# Antibody Fv mutants against a Moraxella CDI immunity protein

The target was a CDI immunity protein domain-containing protein from Moraxella.

Target sequence: MNTIFNNIDVLDKFSTAKLFFNLVYQDNYFLTVIDYLIDRHGFVSDDIGCVFPDPDSYYEEDHFDGVRFFIGGQELTVSDDEFKNLLYEACEKYNKIHPNYNFFGTEPD

Starting Fv, numbered sequentially along each chain: VH: QVQLLESGGKLVKPGGSLRLSCAASGFSFSYKRMIWIRQAPGKGLEWISYIGYTGNRKIYADSLMGRFTISRDNAKNSLYLQMNSLRTEDTAVYYCARLSQLSHDKPIGPNNIDHWGQGTLVTVSS VL: DIVMTQSPLSLPVTPGEPASISCRSSQSLLDILGLDLLEWYLQKPGQSPQLLIYLASERFSGVPDRFSGSGSGTDFTLKISRVEAEDAGVYYCMQSLRRRFTFGGGTKVEIK

Predicted complex (target, then binder):
């Protein structure tokens, strides 16, 4: 099984997020998804996703703080700082397997 | 109500500089990716610059040859375009525009321009 | 850059009649998920452009159902089933597959 996060502990606070990155990696969407997430552009495919709050939404469920990952009925909302760390870690693990790729383009933070 | 209002367009001489502003209201500006688009008189639309929501990720049309800088101030809900070494070919109406946010009920191919400002005219002439 | 080519350049239309506008891209606009990243915009006289169609065939909020988009890959069509006076203006296709967006040259729809 091709994964970028290996040996995910079921008790890991970030297990849903790490599983999300493994699923998009396995489906060959990883590079596209990272490009979306860097710009706070959410991604949803079937029953998996990573979405950002929309304080302008009529719907209260869109008024959360942080960043929300989901896989089917599993849901994890992380802080913006936690999200940045997960995103960085996912990109670094990808680069361990593949040639060094510049995920953050011309203007990384 | 979403509003985008450009300002700062005026007549300038070739080689000059000008800074355009775009005041945003009625939405969470700091969550949205923004772009500049221009339209020369009687001509079509040309995208010229893109900025990510934090202001860190910036992309420019090659035709600008490094002469323009996009920036944003999220505390002031404002988008900017600094234009240097202006040429007559830069004469256009300049629009600021907002890129769509992902809706939780649809997969998005997600660089839709869902709101445009009214535009500000920049004229570069001797 | 992806080149977008529209035809016709000018389209005079009698009110109540259909209109059809073609847009072709120099390369496929299908993304990795199989979505066609092609939009249609209308610029009415004296106004800023407004979004009509995204993902090649999806109508934006508030757009009347007489507007429809179709096509896939490199060939796209915007149809207006019965043109009204308020539909006059210049129609642009745009590719959004790359953030270096490119527009077609425009099709001016004039009401006779």
């Amino acid at each position: 099984m091709n994964t970028i996060f290996n040996n995910i502990d079921v008790l890991d606070k970030f297990s849903t997020a790490k599983l999300f990155f493994n699923l998009v990696y396995q489906d060959n969407y990883f590079l596209t998804v990272i490009d979306y997430l860097i710009d706070r552009h959410g991604f949803v495919s079937d029953d998996i996703g990573c979405v950002f709050p929309d304080p302008d939404s009529y719907y209260e469920e869109d008024h959360f703080d942080g960043v929300r990952f989901f896989i089917g009925g599993q849901e994890l909302t992380v802080s913006d700082d936690e999200f940045k760390n997960l995103l960085y870690e996912a990109c670094e693990k990808y680069n361990k397997i593949h040639p060094n790729y510049n995920f953050f383009g011309t203007e990384p933070d | 109500q979403v509003q985008l209002l450009e300002s700062g367009g005026k007549l300038v001489k070739p080689g000059g500089s000008l800074r355009l502003s775009c005041a945003a209201s009625g939405f969470s500006f700091s969550y949205k990716r923004m772009i500049w688009i221009r339209q020369a008189p009687g001509k079509g639309l040309e995208w010229i610059s893109y900025i990510g929501y934090t202001g860190n990720r910036k992309i420019y049309a090659d035709s600008l040859m490094g002469r323009f800088t996009i920036s944003r101030d999220n505390a002031k809900n404002s988008l900017y375009l600094q234009m240097n070494s202006l040429r007559t070919e830069d004469t256009a109406v300049y629009y600021c525009a907002r890129l769509s946010q992902l809706s939780h009920d649809k997969p998005i191919g997600p660089n839709n321009i869902d709101h445009w400002g009214q535009g500000t005219l920049v004229t570069v002439s001797s | 850059d992806i080149v977008m080519t529209q035809s016709p350049l000018s389209l005079p239309v009698t009110p109540g009649e259909p209109a059809s506008i073609s847009c072709r891209s120099s390369q496929s606009l299908l993304d990795i998920l199989g979505l066609d990243l092609l939009e249609w915009y209308l610029q009415k006289p004296g106004q800023s452009p407004q979004l009509l169609i995204y993902l090649a065939s999806e109508r934006f909020s508030g757009v009347p159902d007489r507007f429809s988009g179709s096509g896939s890959g490199t060939d796209f069509t915007l149809k207006i089933s019965r043109v009204e006076a308020e539909d006059a203006g210049v129609y642009y296709c745009m590719q959004s597959l790359r953030r270096r967006f490119t527009f077609g040259g425009g099709t001016k729809v004039e009401i006779k």

All structures and binding changes here were computed, not measured.

## 1. Heavy Pro110 and Asn111

The first mutant changed heavy proline 110 to glycine and heavy asparagine 111 to tyrosine, both in CDR-H3. The proline had rested against target His41, while the asparagine had no stable contact.

With both mutations in the sequence, predicted affinity was higher, and this became the running best. The glycine backbone hydrogen-bonded to target His41, and the tyrosine packed on that residue and hydrogen-bonded to target Asp39. Heavy Arg33 also gained bonds to the target backbone. A more flexible loop and a larger aromatic side chain may both have helped.

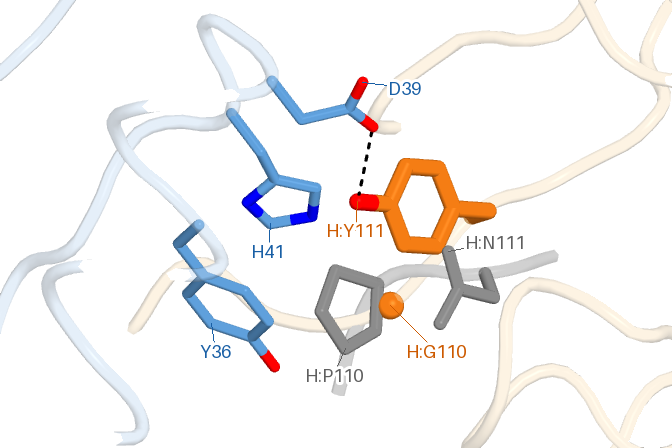
Heavy proline 110 to glycine and asparagine 111 to tyrosine near target Tyr36, Asp39 and His41, with old side chains gray, new ones orange and target residues blue. Only one of the repeated predictions is pictured each time, with dashes for its possible hydrogen bonds; only those that persist from model to model count as bonds in the text.

## 2. Heavy Gly52 and Arg57

In CDR-H2, mutations took heavy glycine 52 to glutamine and heavy arginine 57 to serine. The glycine had grazed target Asp109. The arginine had lain against target Ile38 and Glu107 through Asp109, hydrogen-bonding to Thr106.

This mutant was predicted to bind far less strongly than the running best. The glutamine packed on target Asp39, but the serine made no lasting contact, perhaps lacking the reach and charge for this acidic patch.

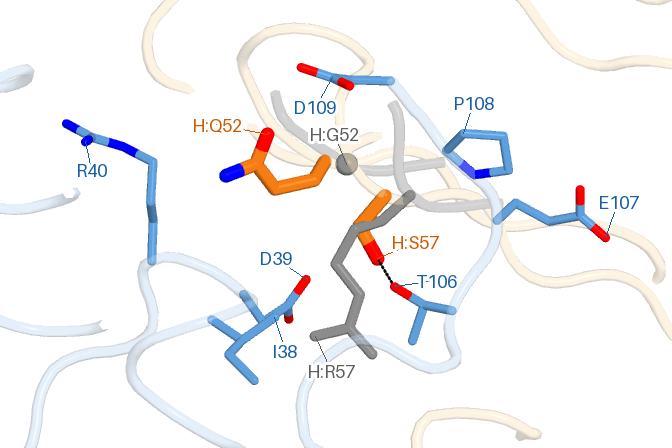
Heavy arginine 57 to serine and glycine 52 to glutamine near target Ile38, Asp39 and Thr106 through Asp109.

## 3. Heavy Arg33

This CDR-H1 mutant changed heavy arginine 33 to histidine. The arginine had hydrogen-bonded to the backbone of target Asp39 and Arg40.

The prediction read as a large loss in affinity. Histidine kept only the Asp39 bond and packed on that residue. Its short ring probably could not span two backbone carbonyls as arginine could.

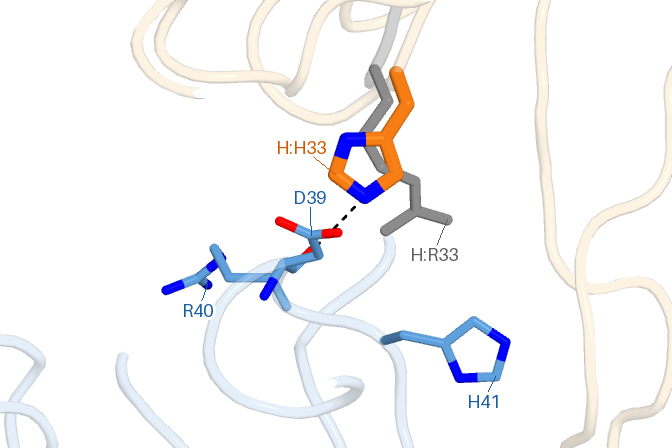
Heavy arginine 33 to histidine near target Asp39, Arg40 and His41.

## 4. Heavy Gly110 and light Ile32

Next came heavy glycine 110 to isoleucine and, in CDR-L1, light isoleucine 32 to phenylalanine. The glycine had bonded through its backbone to target His41, and the light isoleucine had packed on target Tyr29 and Thr32.

Predicted affinity was flagged as sharply down. The His41 bond survived and the phenylalanine additionally reached target Tyr36 and Phe43, but heavy Arg33 lost its bonds to the target backbone. Added bulk at either site may have disturbed the fit.

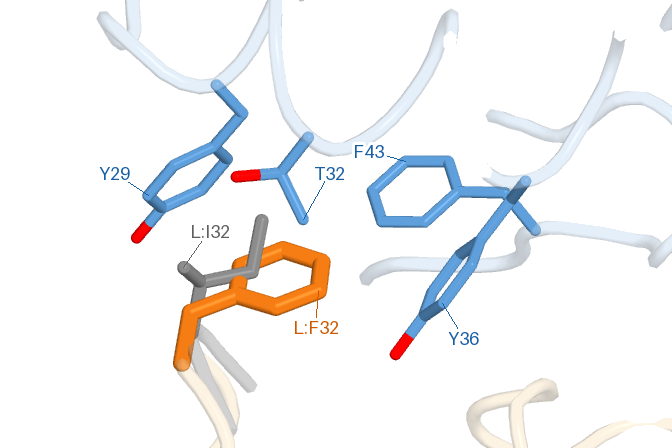
Light isoleucine 32 to phenylalanine near target Tyr29, Thr32, Tyr36 and Phe43.

## 5. Heavy Tyr31

The mutation was heavy tyrosine 31 to arginine, in CDR-H1. The tyrosine had lain against target Pro53 and Pro55.

Once arginine was in place, predicted affinity was far lower, and the complex could not be modelled reliably. Aromatic rings stack well on prolines, and a flexible, charged chain was probably a poor substitute.

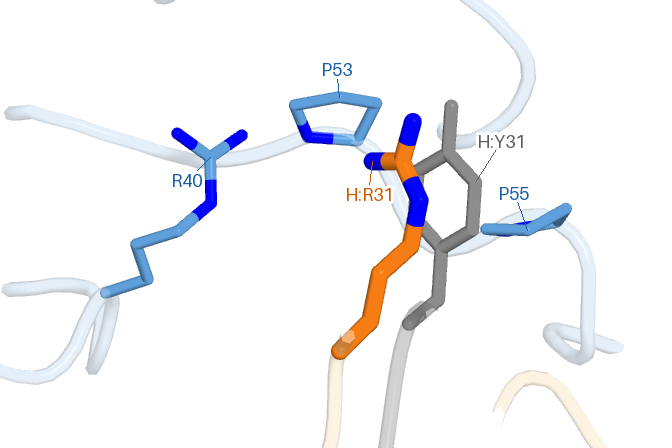
Heavy tyrosine 31 to arginine near target Arg40, Pro53 and Pro55.

## 6. Heavy Lys32 and Tyr50

This mutant paired heavy lysine 32 to asparagine with heavy tyrosine 50 to asparagine. The lysine had formed salt bridges with target Asp54 and Asp56. The tyrosine had packed on target Asp39 and hydrogen-bonded to it.

The double mutant was expected to bind less strongly. Neither asparagine held a contact, the binding orientation shifted, and heavy Tyr31 left target Pro53. Both side chains seemed too short to replace the originals.

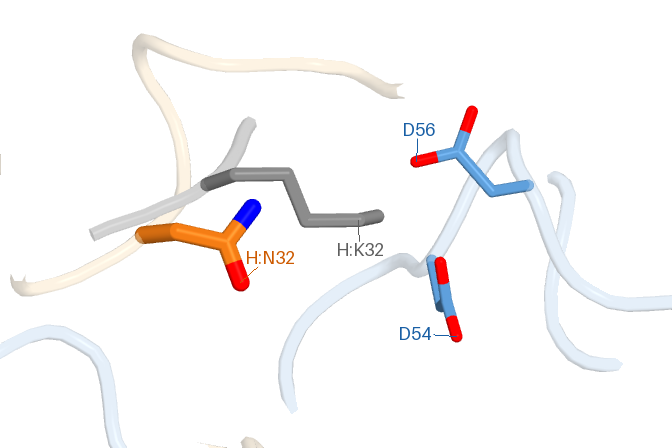
Heavy lysine 32 to asparagine near target Asp54 and Asp56.

## 7. Light Arg99

In CDR-L3, the mutation was light arginine 99 to lysine. The arginine had salt-bridged target Asp35 and Asp39, also bonding to the Asp35 backbone and packing on Asp39.

My reading of the prediction was a loss in affinity. Lysine reproduced all of those interactions, so the local contacts did not explain the drop.

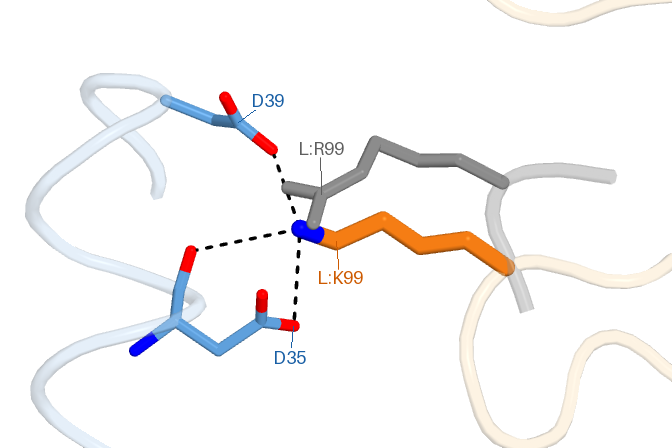
Light arginine 99 to lysine near target Asp35 and Asp39.

## 8. Heavy Arg57 and light Leu33

The mutations were heavy arginine 57 to aspartate and light leucine 33 to isoleucine. The arginine had contacted target Ile38 and Thr106 through Asp109, and the leucine had rested on target Phe43.

The model marked predicted affinity as far down and found no dependable binding position. Placing a negative charge beside target acids was the likelier cause, although the leucine mutation was never tested alone.

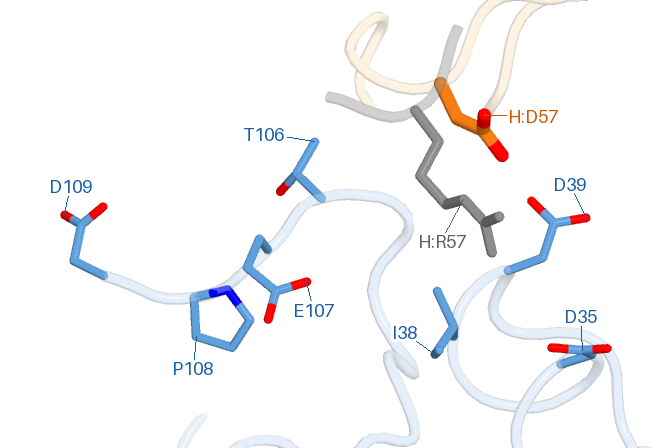
Heavy arginine 57 to aspartate near target Asp35, Ile38, Asp39 and Thr106 through Asp109.

## 9. Heavy Gln101 and His104

Two CDR-H3 mutations took heavy glutamine 101 to phenylalanine and heavy histidine 104 to lysine. The glutamine had packed on target His41 and bonded to the Gly42 backbone. The histidine had touched target Tyr59 and hydrogen-bonded to Glu61 and Asp62.

With these in the sequence, predicted affinity was much lower and the placement was uncertain. Phenylalanine's side chain could not supply the glutamine's hydrogen bond, which may have mattered, but the lysine's share was unknown.

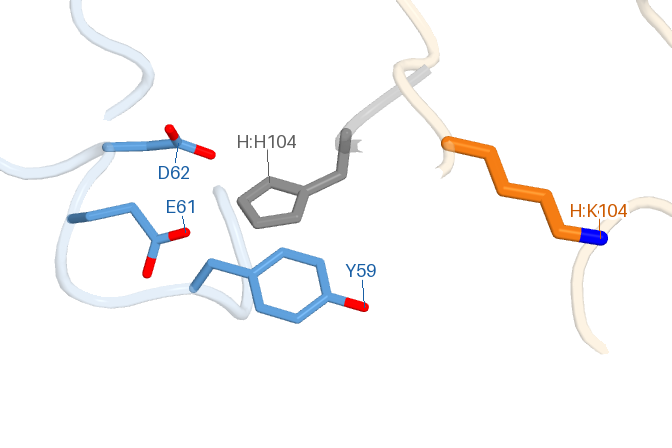
Heavy histidine 104 to lysine near target Tyr59, Glu61 and Asp62.

## 10. Heavy Thr54

This CDR-H2 mutant changed heavy threonine 54 to aspartate. The threonine had hydrogen-bonded to target Asp109 through both backbone and side chain.

The mutant was predicted to bind more strongly, and it became the running best. The aspartate had no persistent target contact, but heavy Arg33 and Tyr53 now packed on target Asp39, and heavy Arg57 bonded to the target Asp35 backbone. Releasing the target's last residue may have let the loop settle against the helix carrying those acids.

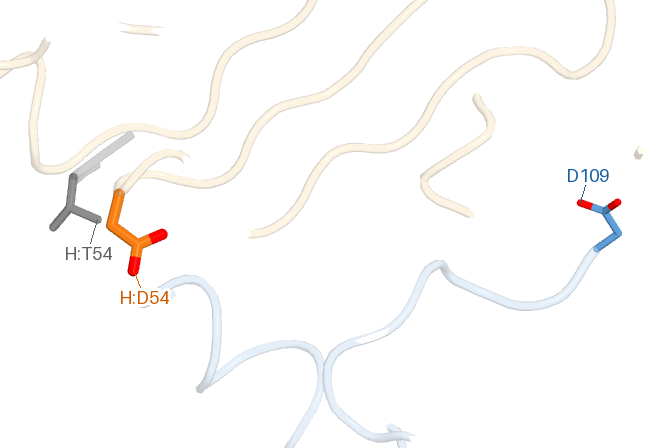
Heavy threonine 54 to aspartate near target Asp109.

## 11. Heavy Tyr50 and Tyr53

The mutations were heavy tyrosine 50 to tryptophan and heavy tyrosine 53 to isoleucine. The first tyrosine had hydrogen-bonded to target Asp39, and the second had packed on Asp39 and Arg40.

The computed result pointed to a loss in affinity. Tryptophan touched target Asp39 without a hydrogen bond, and isoleucine reached only Arg40. As in mutant 6, losing the hydroxyl of heavy Tyr50 may have contributed.

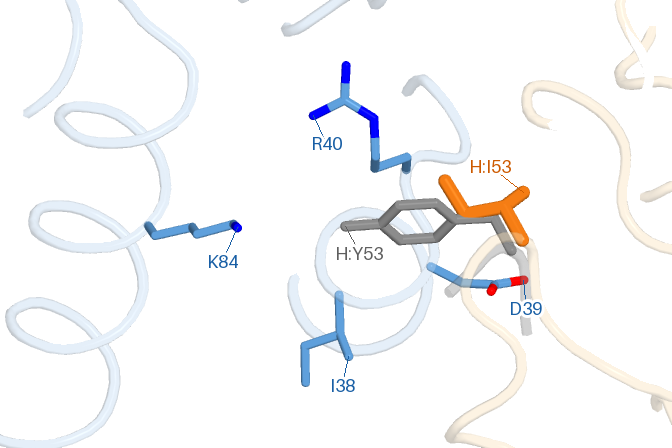
Heavy tyrosine 53 to isoleucine near target Ile38, Asp39, Arg40 and Lys84.

## 12. Heavy Leu102 and Pro107

In CDR-H3, mutations took heavy leucine 102 to alanine and heavy proline 107 to isoleucine. The leucine had no regular contact, and the proline had packed on target Val44.

Predicted affinity was flagged as up, and the pair joined the running best. The alanine only brushed target His41, and the isoleucine only brushed Val44. The contacts did not account for the gain, though the loop may have adopted its bound shape more easily.

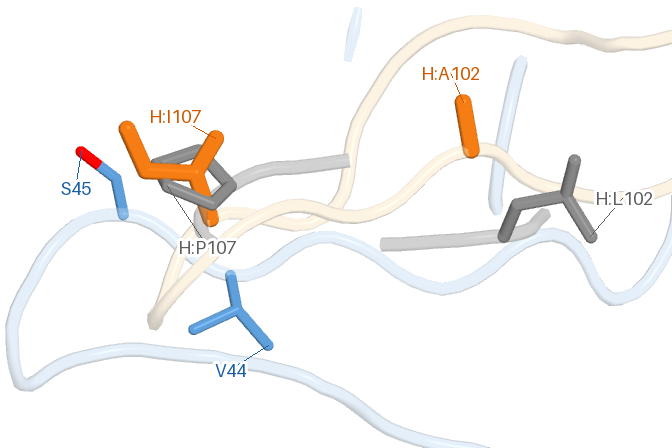
Heavy proline 107 to isoleucine and leucine 102 to alanine near target Val44 and Ser45.

## 13. Heavy Gly52 and light Ile32

This mutant combined heavy glycine 52 to asparagine with light isoleucine 32 to valine. The glycine had lightly touched target Asp39, and the isoleucine had packed on target Tyr29 and Thr32.

With both present, predicted affinity was essentially unchanged, so neither was kept. Valine preserved the packing and asparagine hydrogen-bonded to target Asp39, while heavy Arg57 stopped packing there. One contact may simply have replaced another.

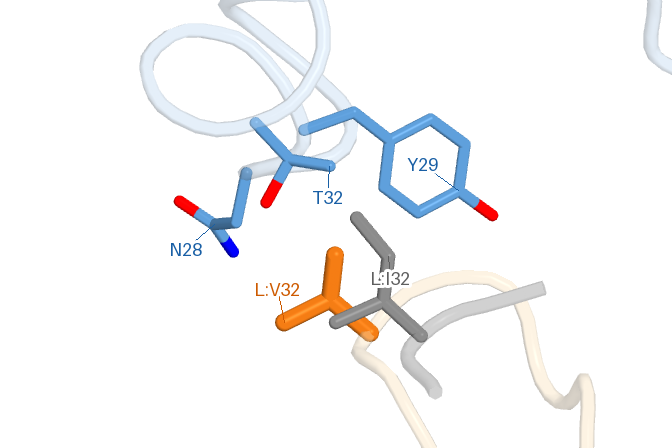
Light isoleucine 32 to valine near target Asn28, Tyr29 and Thr32.

## 14. Heavy Gly52 and Gly109

The change of heavy glycine 52 to asparagine returned, now with heavy glycine 109 to serine. The first glycine had skimmed target Asp39, and the second target Tyr36 and His41.

The mutant was expected to bind about as strongly as the running best, which stayed in place. Asparagine again bonded to target Asp39, and serine bonded to Tyr36. The new hydrogen bonds may only have repaid the cost of displacing water.

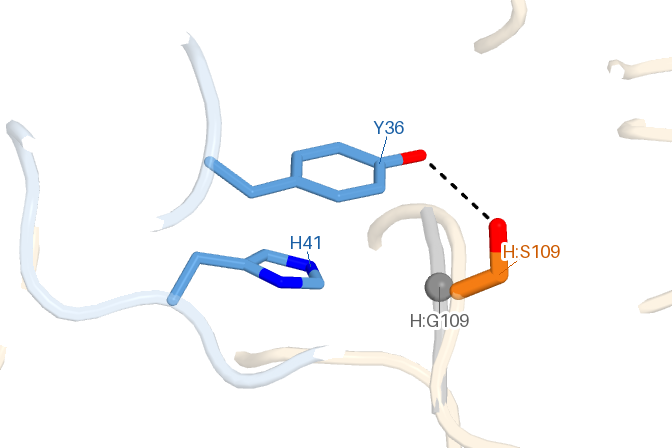
Heavy glycine 109 to serine near target Tyr36 and His41.

## 15. Heavy Tyr53 and light Arg99

Here heavy tyrosine 53 to proline accompanied light arginine 99 to lysine. The tyrosine had packed on target Asp39 and Arg40, and the arginine had salt-bridged target Asp35 and Asp39.

I read the prediction as no real difference, and the pair was set aside. Proline kept both packing contacts, suggesting that an aromatic ring was dispensable there. Lysine held only target Asp35. Its cost in mutant 7 may have been offset by the proline or the newer background.

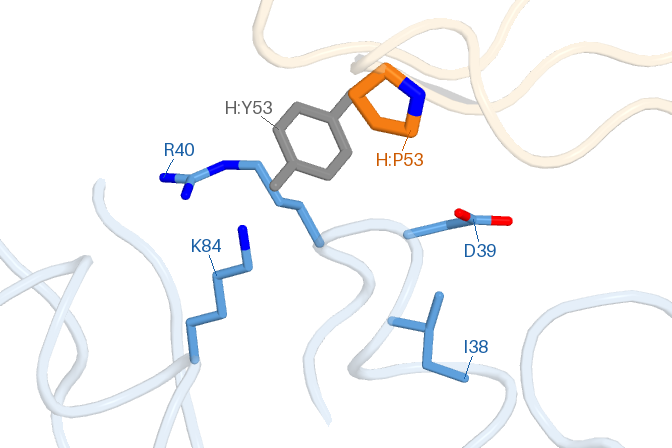
Heavy tyrosine 53 to proline near target Ile38, Asp39, Arg40 and Lys84.

## 16. Heavy Lys106 and light Arg99

The mutations were heavy lysine 106 to glutamate and light arginine 99 to glutamate. The lysine had grazed target Val44 through Asp46, and the arginine had paired with target Asp35 and Asp39.

The computed affinity was marked down. The heavy glutamate just touched target Val44, while the light glutamate lost both salt bridges and sat close to target Asp39. Repulsion there was a plausible cause, though neither reversal was isolated.

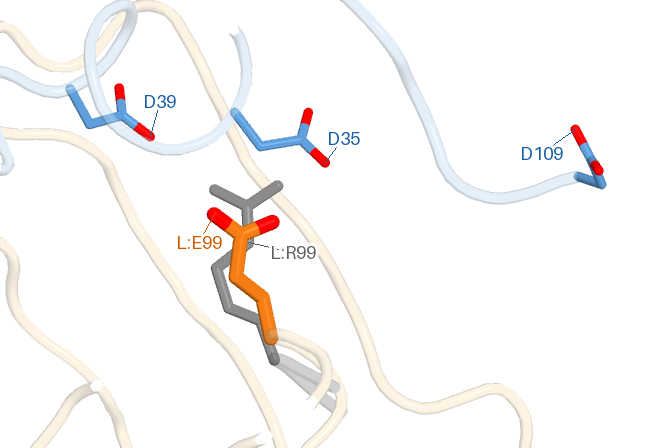
Light arginine 99 to glutamate near target Asp35, Asp39 and Asp109.

## 17. Heavy Tyr111

This mutant changed heavy tyrosine 111 to arginine. The tyrosine had packed against target Tyr36 and His41.

Once the mutation was in, predicted affinity was far lower. Arginine formed salt bridges with target Asp35 and Glu107 but gave up the ring packing, and heavy Arg33 lost its bonds to the target backbone. Even near acids, this site appeared to need an aromatic ring more than a charge.

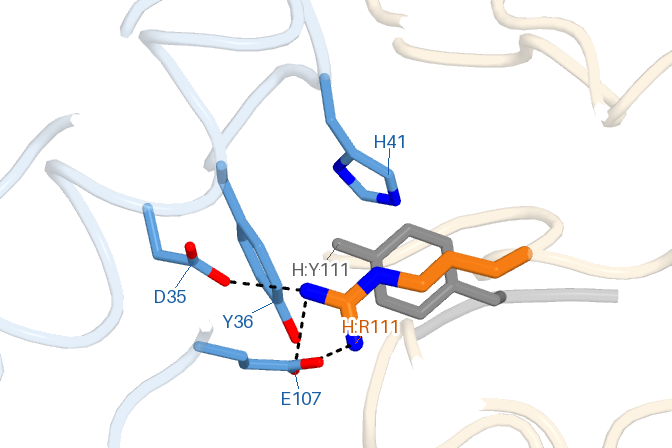
Heavy tyrosine 111 to arginine near target Asp35, Tyr36, His41 and Glu107.

## The overall best design

Mutant 12 was the overall best, with a confidently modelled interface and predicted binding far stronger than at the start. All its mutations were in the heavy chain: threonine 54 to aspartate, leucine 102 to alanine, proline 107 to isoleucine, proline 110 to glycine and asparagine 111 to tyrosine.

Final Fv: VH: QVQLLESGGKLVKPGGSLRLSCAASGFSFSYKRMIWIRQAPGKGLEWISYIGYDGNRKIYADSLMGRFTISRDNAKNSLYLQMNSLRTEDTAVYYCARLSQASHDKIIGGYNIDHWGQGTLVTVSS VL: DIVMTQSPLSLPVTPGEPASISCRSSQSLLDILGLDLLEWYLQKPGQSPQLLIYLASERFSGVPDRFSGSGSGTDFTLKISRVEAEDAGVYYCMQSLRRRFTFGGGTKVEIK

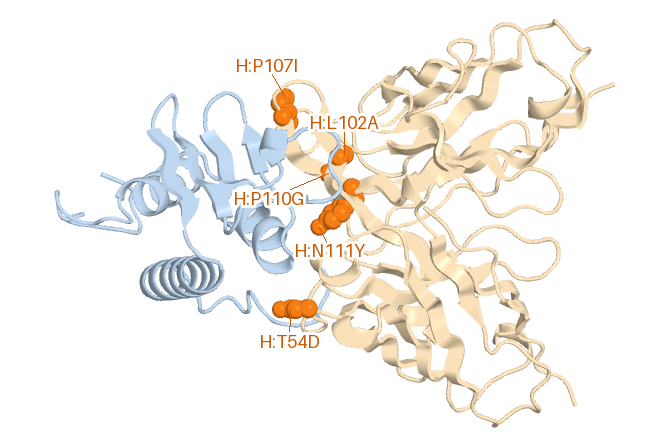
The whole final complex, with the target pale blue, the binder pale orange and side chains that differ from the start as orange spheres.

## What the predictions favored

The interface centered on target Asp35 and Asp39. The predictions favored arginines at heavy 57 and light 99 to pair with them, a tyrosine at heavy 50 to hydrogen-bond to Asp39, and an arginine at heavy 33 to bridge the backbone of Asp39 and Arg40.

Around that center, they favored heavy Tyr31 on target Pro53 and Pro55, and heavy Tyr111 on target Tyr36 and His41, with glycine at heavy 110. Heavy Gln101 and Ile108 bonded to the target backbone at Gly42 and Val44, respectively. Modest aliphatic side chains at light 32 and 33 covered target Tyr29, Thr32 and Phe43.

The predictions disfavored shortening the central arginines, putting acids in their place, or trading heavy Tyr31 or Tyr111 for arginine, though some of that evidence came from paired mutations. An acid was favored at heavy 54, where it made no stable target contact. Extra contacts alone did not ensure a predicted gain, and every mutant that broke heavy Arg33's hold on the target backbone fared worse.